# Mutating a minibinder against an archaeal hemerythrin-like protein

The target is a hemerythrin-like domain-containing protein from Archaea.

Target sequence: MVTINELMIQEHIKLLRLLSEIGEKQQTDFFITKTLLNKFREAVQRHFFQEETIIFERVIKVRGKKDLIRLIKEHKEINELIDKIEKDIDFNLSPKIDNLKIVFINHSRFETETFYPRLDKELNNKIKIRLS

Starting binder sequence: DEDDDEETEEEILALLLEYSEKFPPSIVRMKRRIKREFDEVEDEMDDDESLALFIIAFLQRFRGME

Backbone model:
Amino acid sequence: MVTINELMIQEHIKLLRLLSEIGEKQQTDFFITKTLLNKFREAVQRHFFQEETIIFERVIKVRGKKDLIRLIKEHKEINELIDKIEKDIDFNLSPKIDNLKIVFINHSRFETETFYPRLDKELNNKIKIRLS
Amino acid sequence: DEDDDEETEEEILALLLEYSEKFPPSIVRMKRRIKREFDEVEDEMDDDESLALFIIAFLQRFRGME
Repeated sequence: MVTINELMIQEHIKLLRLLSEIGEKQQTDFFITKTLLNKFREAVQRHFFQEETIIFERVIKVRGKKDLIRLIKEHKEINELIDKIEKDIDFNLSPKIDNLKIVFINHSRFETETFYPRLDKELNNKIKIRLS
Repeated sequence: DEDDDEETEEEILALLLEYSEKFPPSIVRMKRRIKREFDEVEDEMDDDESLALFIIAFLQRFRGME
């Protein structure tokens, strides 16, 4: 049986691969780094849209409202970091790719290790309580 | 207890609205389409199991839109 967490893990794996490639290439070529960064921006914005529009808006009344606020603010922070990195590249400044990696990895782990497993459990547990 | 707070729910909705206004136009169009599709099945999402199933179906369908 497919769960919300399993689907989001698949998304996170793809994003982590892109982010790892950016880290590997950042020391070789600004054009390659900027190209990969734009690919990551597009993929992560599409992923955040999935989470916010398909999941978060629909589960506000379930549980984890404070976690939702954290996650949405972290989405905004990650987008701001991507914008700053792109700007730094454009001005030939040293981009803070490691900071983006740390923030995204911590965000991704919280979602897949805590938020989504709890959400999957709560949706199933409320059904059992109602029937008993 | 704080998770059931109506004020907290309003904060989440405000954050989601603010962030959605900053998405590219193509993503905003996708949001409108998905919202219409959820509205069309809203009556069928009458319990938590139905909600989970529709979320999963929409996530899988959205991935197929690529």

All structures and binding outcomes here are computational predictions, and none has been measured.

## Trial 1

The binder mutations L59→E and E66→N put the design far behind the starting baseline in the prediction, and no reliable bound arrangement emerges. In the baseline, L59 in helix 3 rests against target L7, M8, I54 and I55, while the terminal E66 forms a salt bridge with target R46. Burying a carboxylate among nonpolar side chains is probably costly, although the lost bridge may also contribute.

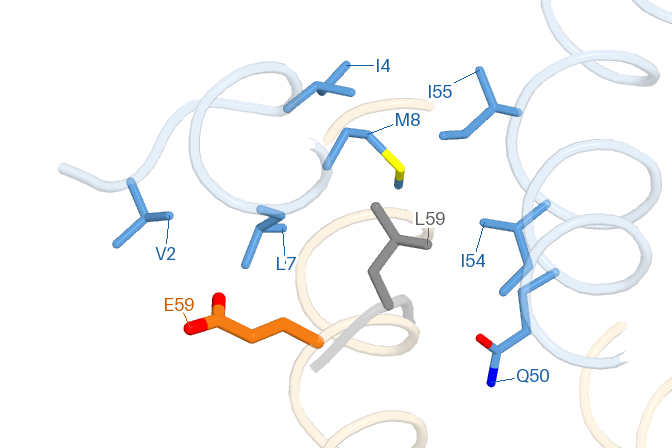
L59→E near target L7, M8, I54 and I55, with the old side chain gray, the new one orange and target residues blue. In every panel, a dashed line is a polar contact in that particular model; some don't hold up in repeat predictions, and the text doesn't count them.

## Trial 2

M30→D and I56→N are strongly disfavored by the calculation. The modelled binder finds no dependable placement. M30 in helix 2 normally touches target F49, and I56 in helix 3 covers target V2, T3 and I4. Both mutations make a hydrophobic contact polar, a likely reason for the result, but their effects cannot be separated.

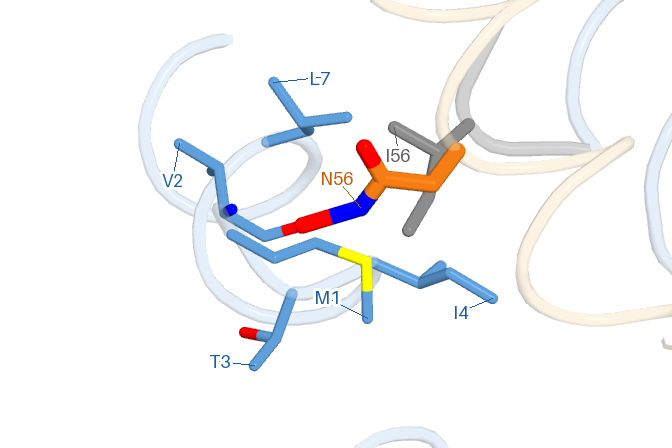
I56→N beside target V2, T3 and I4.

## Trial 3

With E9→R, F38→H and R63→Q, predicted affinity is lower. In helix 1, R9 keeps target I60 but loses target K61 and K65, whose charge may repel it. H38 gives up the phenylalanine's packing on target I54 and R58. Q63 trades a hydrogen bond to target Q10 and a salt bridge to target E11 for a hydrogen bond to target Q50. Any of these changes could be responsible.

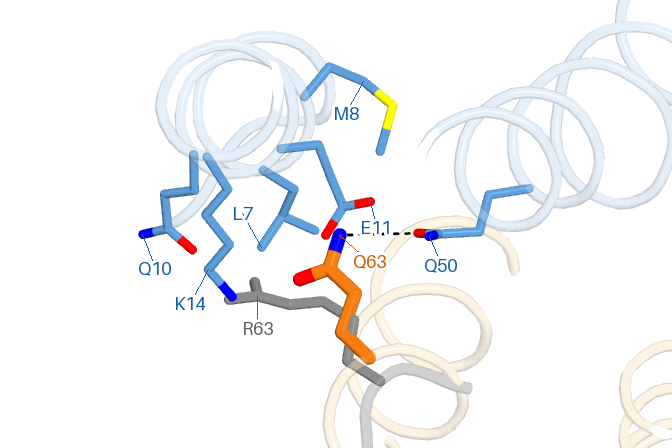
R63→Q among target Q10, E11, K14 and Q50.

## Trial 4

L16→F is predicted to destabilize the complex. The ring keeps this helix 1 position's contacts with target E52, E57 and I72 and adds target F56, while binder L51 loses target R58. The extra bulk may shift the binder at a site that leucine already fills adequately.

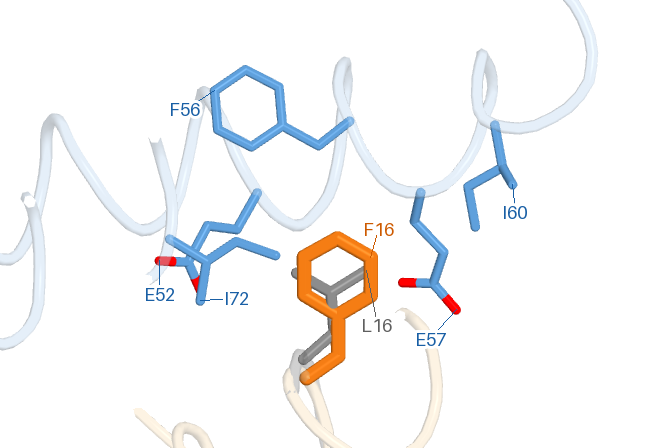
L16→F with target E52, F56, E57 and I72.

## Trial 5

I34→V comes out ahead in the prediction and becomes the baseline. The smaller helix 2 residue keeps target F49 and exchanges target I54 for T53. Binder F23 gains target Q45 and F48, and binder K35 forms a salt bridge with target E57, although binder F62 loses contacts with target R46 and F49. Removing one methyl group may let the helix settle more comfortably.

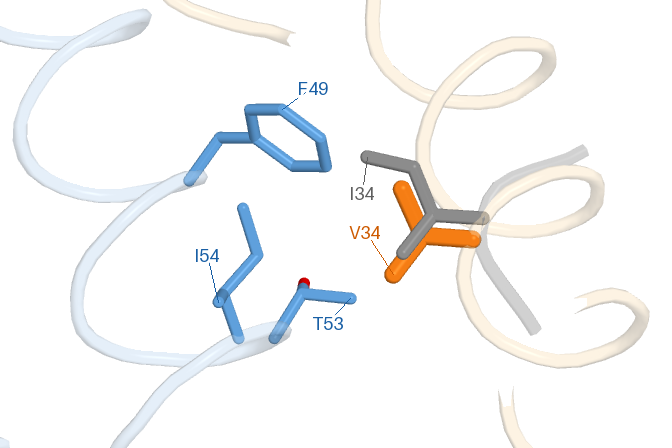
I34→V near target F49, T53 and I54.

## Trial 6

The calculation disfavors the combination of D5→E, I12→F and D48→G. Loop position 5 only grazes target K65 in either form. F12 in helix 1 gains target F56 and I72 but loses target K65. At the start of helix 3, G48 gives up a salt bridge with target K126 and most of the packing on target L123. Crowding at 12 and lost packing at 48 are both plausible causes.

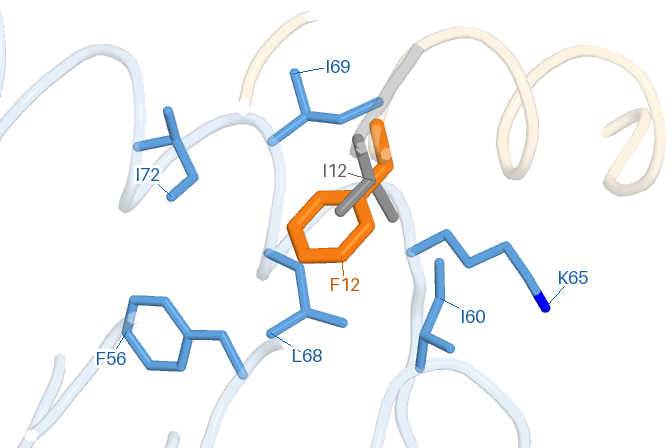
I12→F among target F56, I60, L68, I69 and I72.

## Trial 7

Y19→R and I27→L raise predicted affinity, and both pass into the baseline. Y19 in helix 1 touches only target K76 by this stage, whereas R19 also reaches target I72 and forms a salt bridge with target E52. In helix 2, L27 keeps target F49 and moves from target Q45 to R46. The new charge pair is an appealing explanation, but the leucine may share the credit.

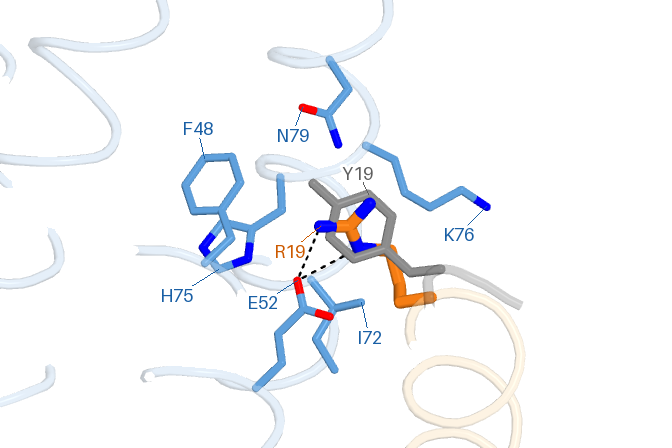
Y19→R beside target E52, I72 and K76.

## Trial 8

Together, D5→E, D48→P and E66→Q are predicted to stabilize the complex, and all three are carried forward. E5 merely brushes target K65. P48 keeps the packing on target L123 and K126 without the salt bridge, and proline may suit the start of a helix. Q66 still touches target R46, losing a salt bridge there but also an unfavorable closeness of charge to target E11. Neither bridge appears essential, although the source of the gain is unresolved.

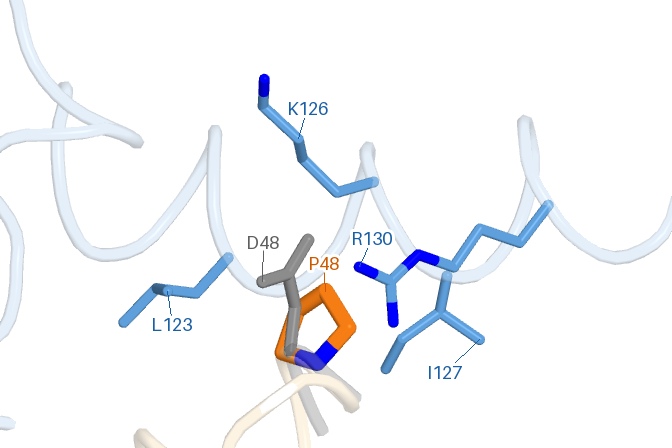
D48→P next to target L123 and K126.

## Trial 9

E7→L comes out behind in the prediction. This helix 1 position has no lasting contact as glutamate, but reaches target I69 as leucine. Meanwhile, binder T8, E11 and I12 lose target K65, I69 and L68, respectively. The new contact seems to come at the expense of its neighbors.

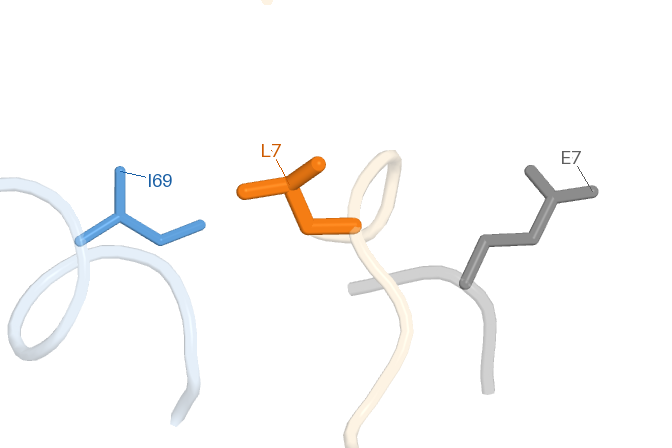
E7→L near target I69.

## Trial 10

D4→S leaves predicted affinity essentially unchanged, so the baseline stands. Neither residue engages the target steadily from the N-terminal loop, which probably explains the tolerance. A new salt bridge between binder E5 and target K65 brings no evident net benefit.

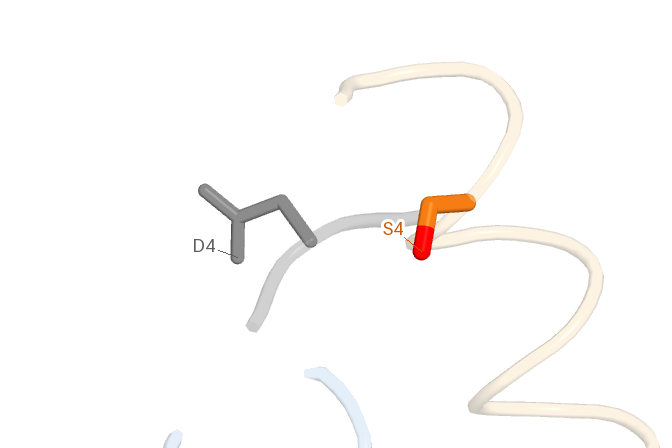
D4→S, with the old binder laid onto the new pose and no target residue close enough to draw.

## Trial 11

With E9→F, R19→N and K31→V, predicted affinity is much lower. F9 loses the salt bridge to target K61 and the packing on target K65. N19 replaces the salt bridge to target E52 with hydrogen bonds to that residue and the target I72 backbone. V31 in helix 2 keeps target F49 but loses target T53. The long charged side chains probably matter collectively, though no single loss is isolated.

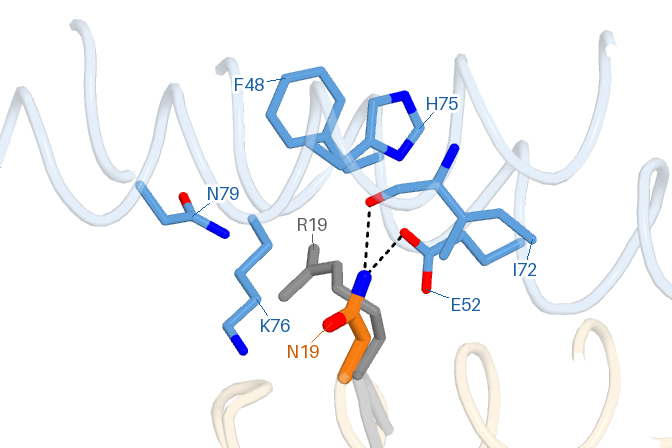
R19→N with target E52, I72 and K76.

## Trial 12

K35→Y is disfavored by the calculation. The lysine in helix 2 only skims target R58, and the tyrosine finds no steady partner. These contacts explain little, but the effect may be indirect, since binder M30 loses target F49 and binder V34 loses target T53 and I54.

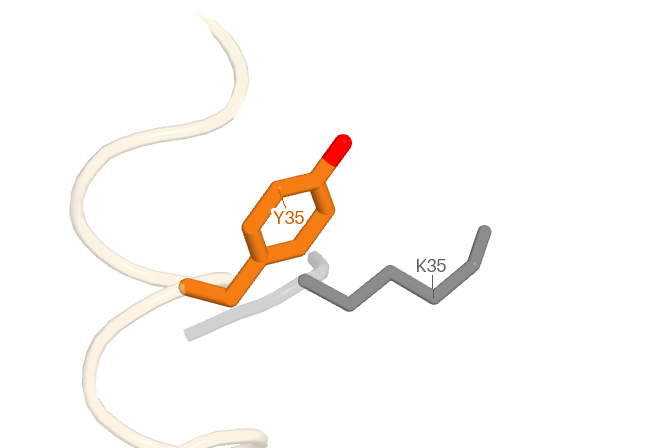
K35→Y, with the old binder laid onto the new pose and no target residue within drawing range.

## Trial 13

E9→D and S50→T come out about level in the prediction and are not retained. D9 keeps target I60, and its salt bridge is to target K65 instead of K61, suggesting that either lysine can serve an acid here. Position 50 in helix 3 makes no regular target contact in either form.

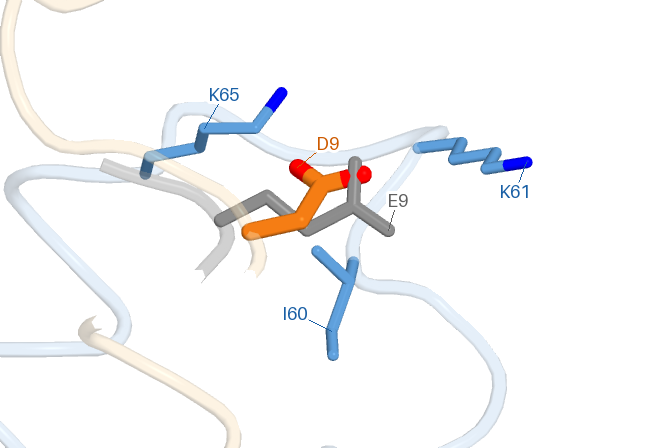
E9→D beside target I60, K61 and K65.

## Trial 14

For L17→D, the calculation shows no clear preference, and leucine stays. Neither side chain at this helix 1 position holds a contact with the target. That is probably why a carboxylate is tolerated immediately beside the interface residue L16 of the binder.

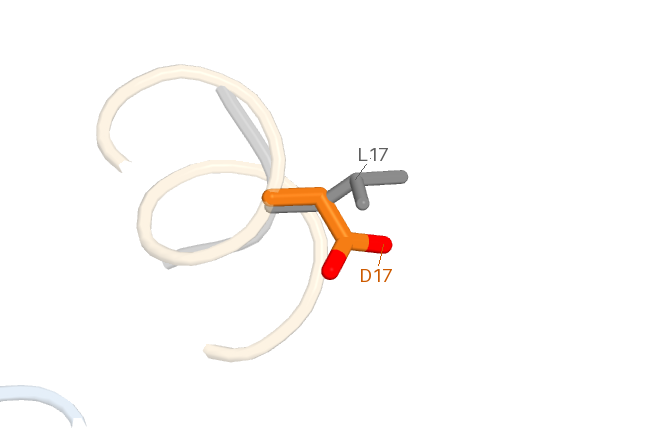
L17→D, with no target residue near enough to show.

## Trial 15

E11→D has little effect on predicted affinity, and the baseline is kept. The shorter side chain in helix 1 no longer reaches target I69, so that contact appears dispensable.

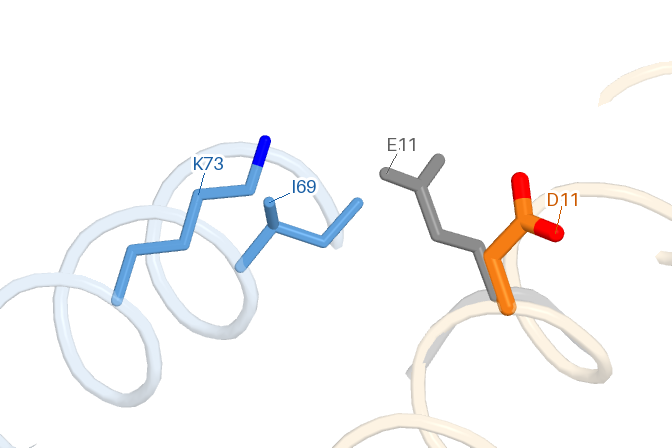
Binder E11→D near target I69 and K73.

## Trial 16

F38→Y and P48→V are predicted to weaken binding. Y38 still lies against target R58, and V48 against target L123 and K126, so the direct contacts do not explain the decline. The added hydroxyl or the loss of proline's backbone restraint could be involved, and binder V34 also loses target I54.

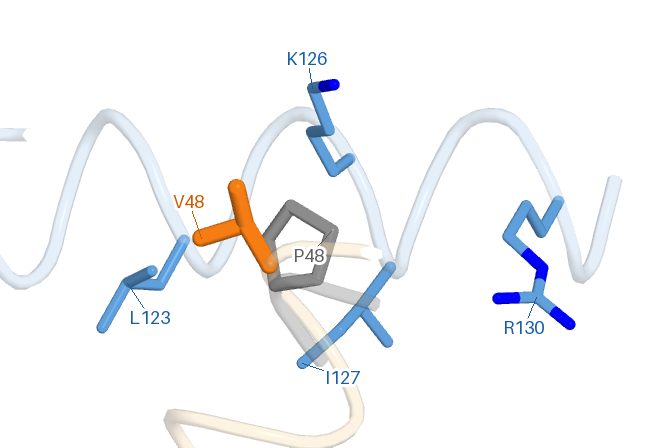
P48→V next to target L123 and K126.

## Trial 17

The pair D3→E and Q60→Y falls behind in the prediction. Loop position 3 stays clear of the target, and Y60 in helix 3 touches target L7 just as glutamine does. The ring gains no new partner, while binder M30 and V34 lose contacts with target F49, T53 and I54. An indirect effect of its bulk is possible but unproven.

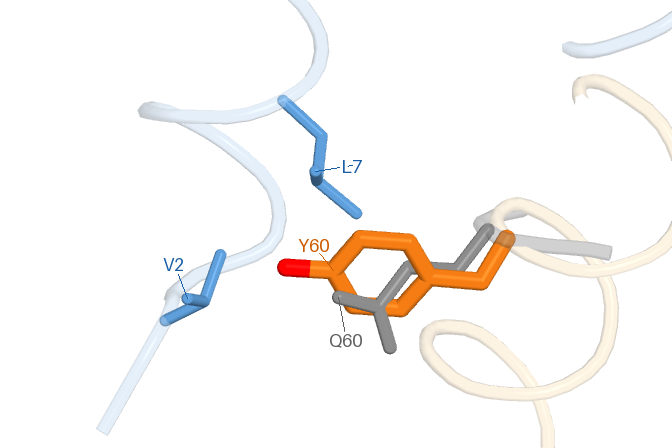
Q60→Y beside target V2 and L7.

## Trial 18

R63→A is roughly neutral in the calculation and is not adopted. Alanine in helix 3 removes the hydrogen bond to target Q10 and the salt bridge to target E11, but also the like charge near target K14. These effects may offset each other. The result hints that trial 3's decline owes more to position 9 or 38.

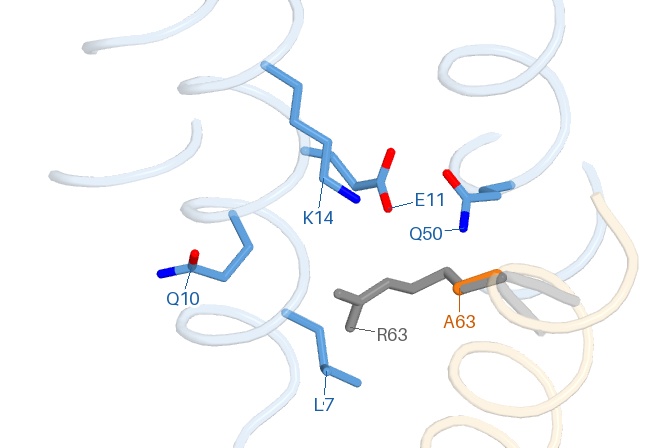
R63→A among target Q10, E11 and K14.

## Trial 19

E2→D, D4→R and A52→M leave predicted affinity about the same, and the baseline remains. Neither loop position has a steady contact before or after. In helix 3, M52 extends alanine's contact with target L123 to target T3, D120 and N124, while binder L53 loses target M1. The wider reach gives no apparent net gain.

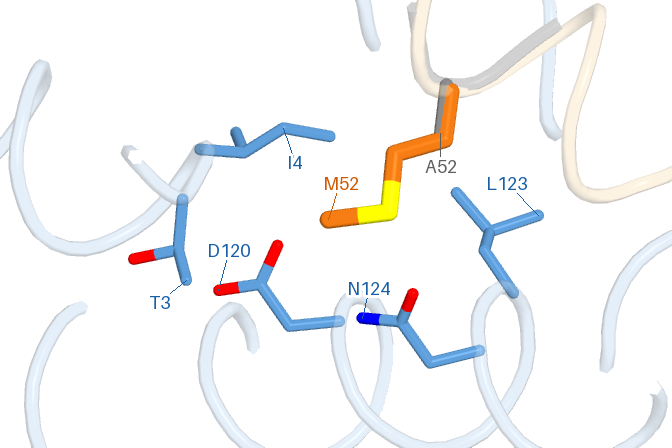
A52→M with target T3, D120, L123 and N124.

## The best design

The best design is the baseline from trial 8, carrying D5→E, Y19→R, I27→L, I34→V, D48→P and E66→Q. It comes out far ahead of the start in the prediction, with a confidently modelled interface.

Final binder sequence: DEDDEEETEEEILALLLERSEKFPPSLVRMKRRVKREFDEVEDEMDDPESLALFIIAFLQRFRGMQ

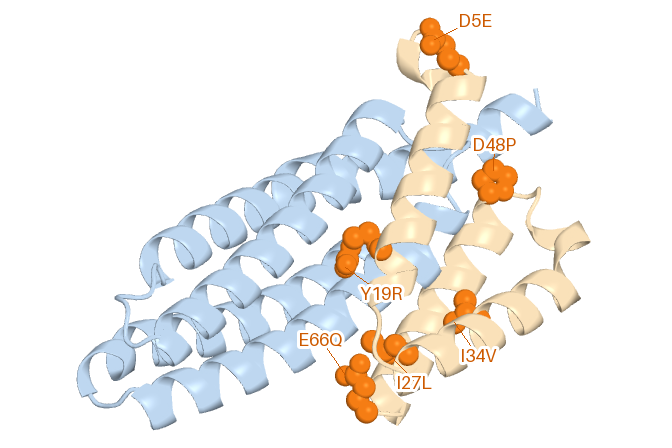
The whole final complex, with the target pale blue, the binder pale orange and side chains that differ from the start as orange spheres.

## What the predictions favor

The predictions favor nonpolar contacts from all three binder helices. In helix 3, I56 covers target V2, T3 and I4, and L59 sits against target L7, M8, I54 and I55. Binder F23, L27, M30, K31 and F62 gather around target F49, with V34 on target T53 and I54. In helix 1, I12 and L16 cover the patch formed by target I60, L68, I69 and I72. Moderate size appears to suit these sites: single mutations favor valine over isoleucine at 34 and leucine over phenylalanine at 16.

Around this core, the favored designs have an acid at binder position 9 for target K61 or K65, arginine at 19 for target E52, proline at 48 against target L123 and K126, and glutamine at 66 beside target R46. These preferences rest on combined mutations and are less certain. Binder positions 4, 17 and 63 tolerate substantial changes.

The main things to avoid are polar replacements at binder positions 30, 56 and 59, and joint removal of the charged side chains at 9, 19 and 31, although each was tested only in combination. Added bulk is also a poor bet, since every trial introducing phenylalanine or tyrosine is disfavored by the calculation, even when the ring reaches more of the target.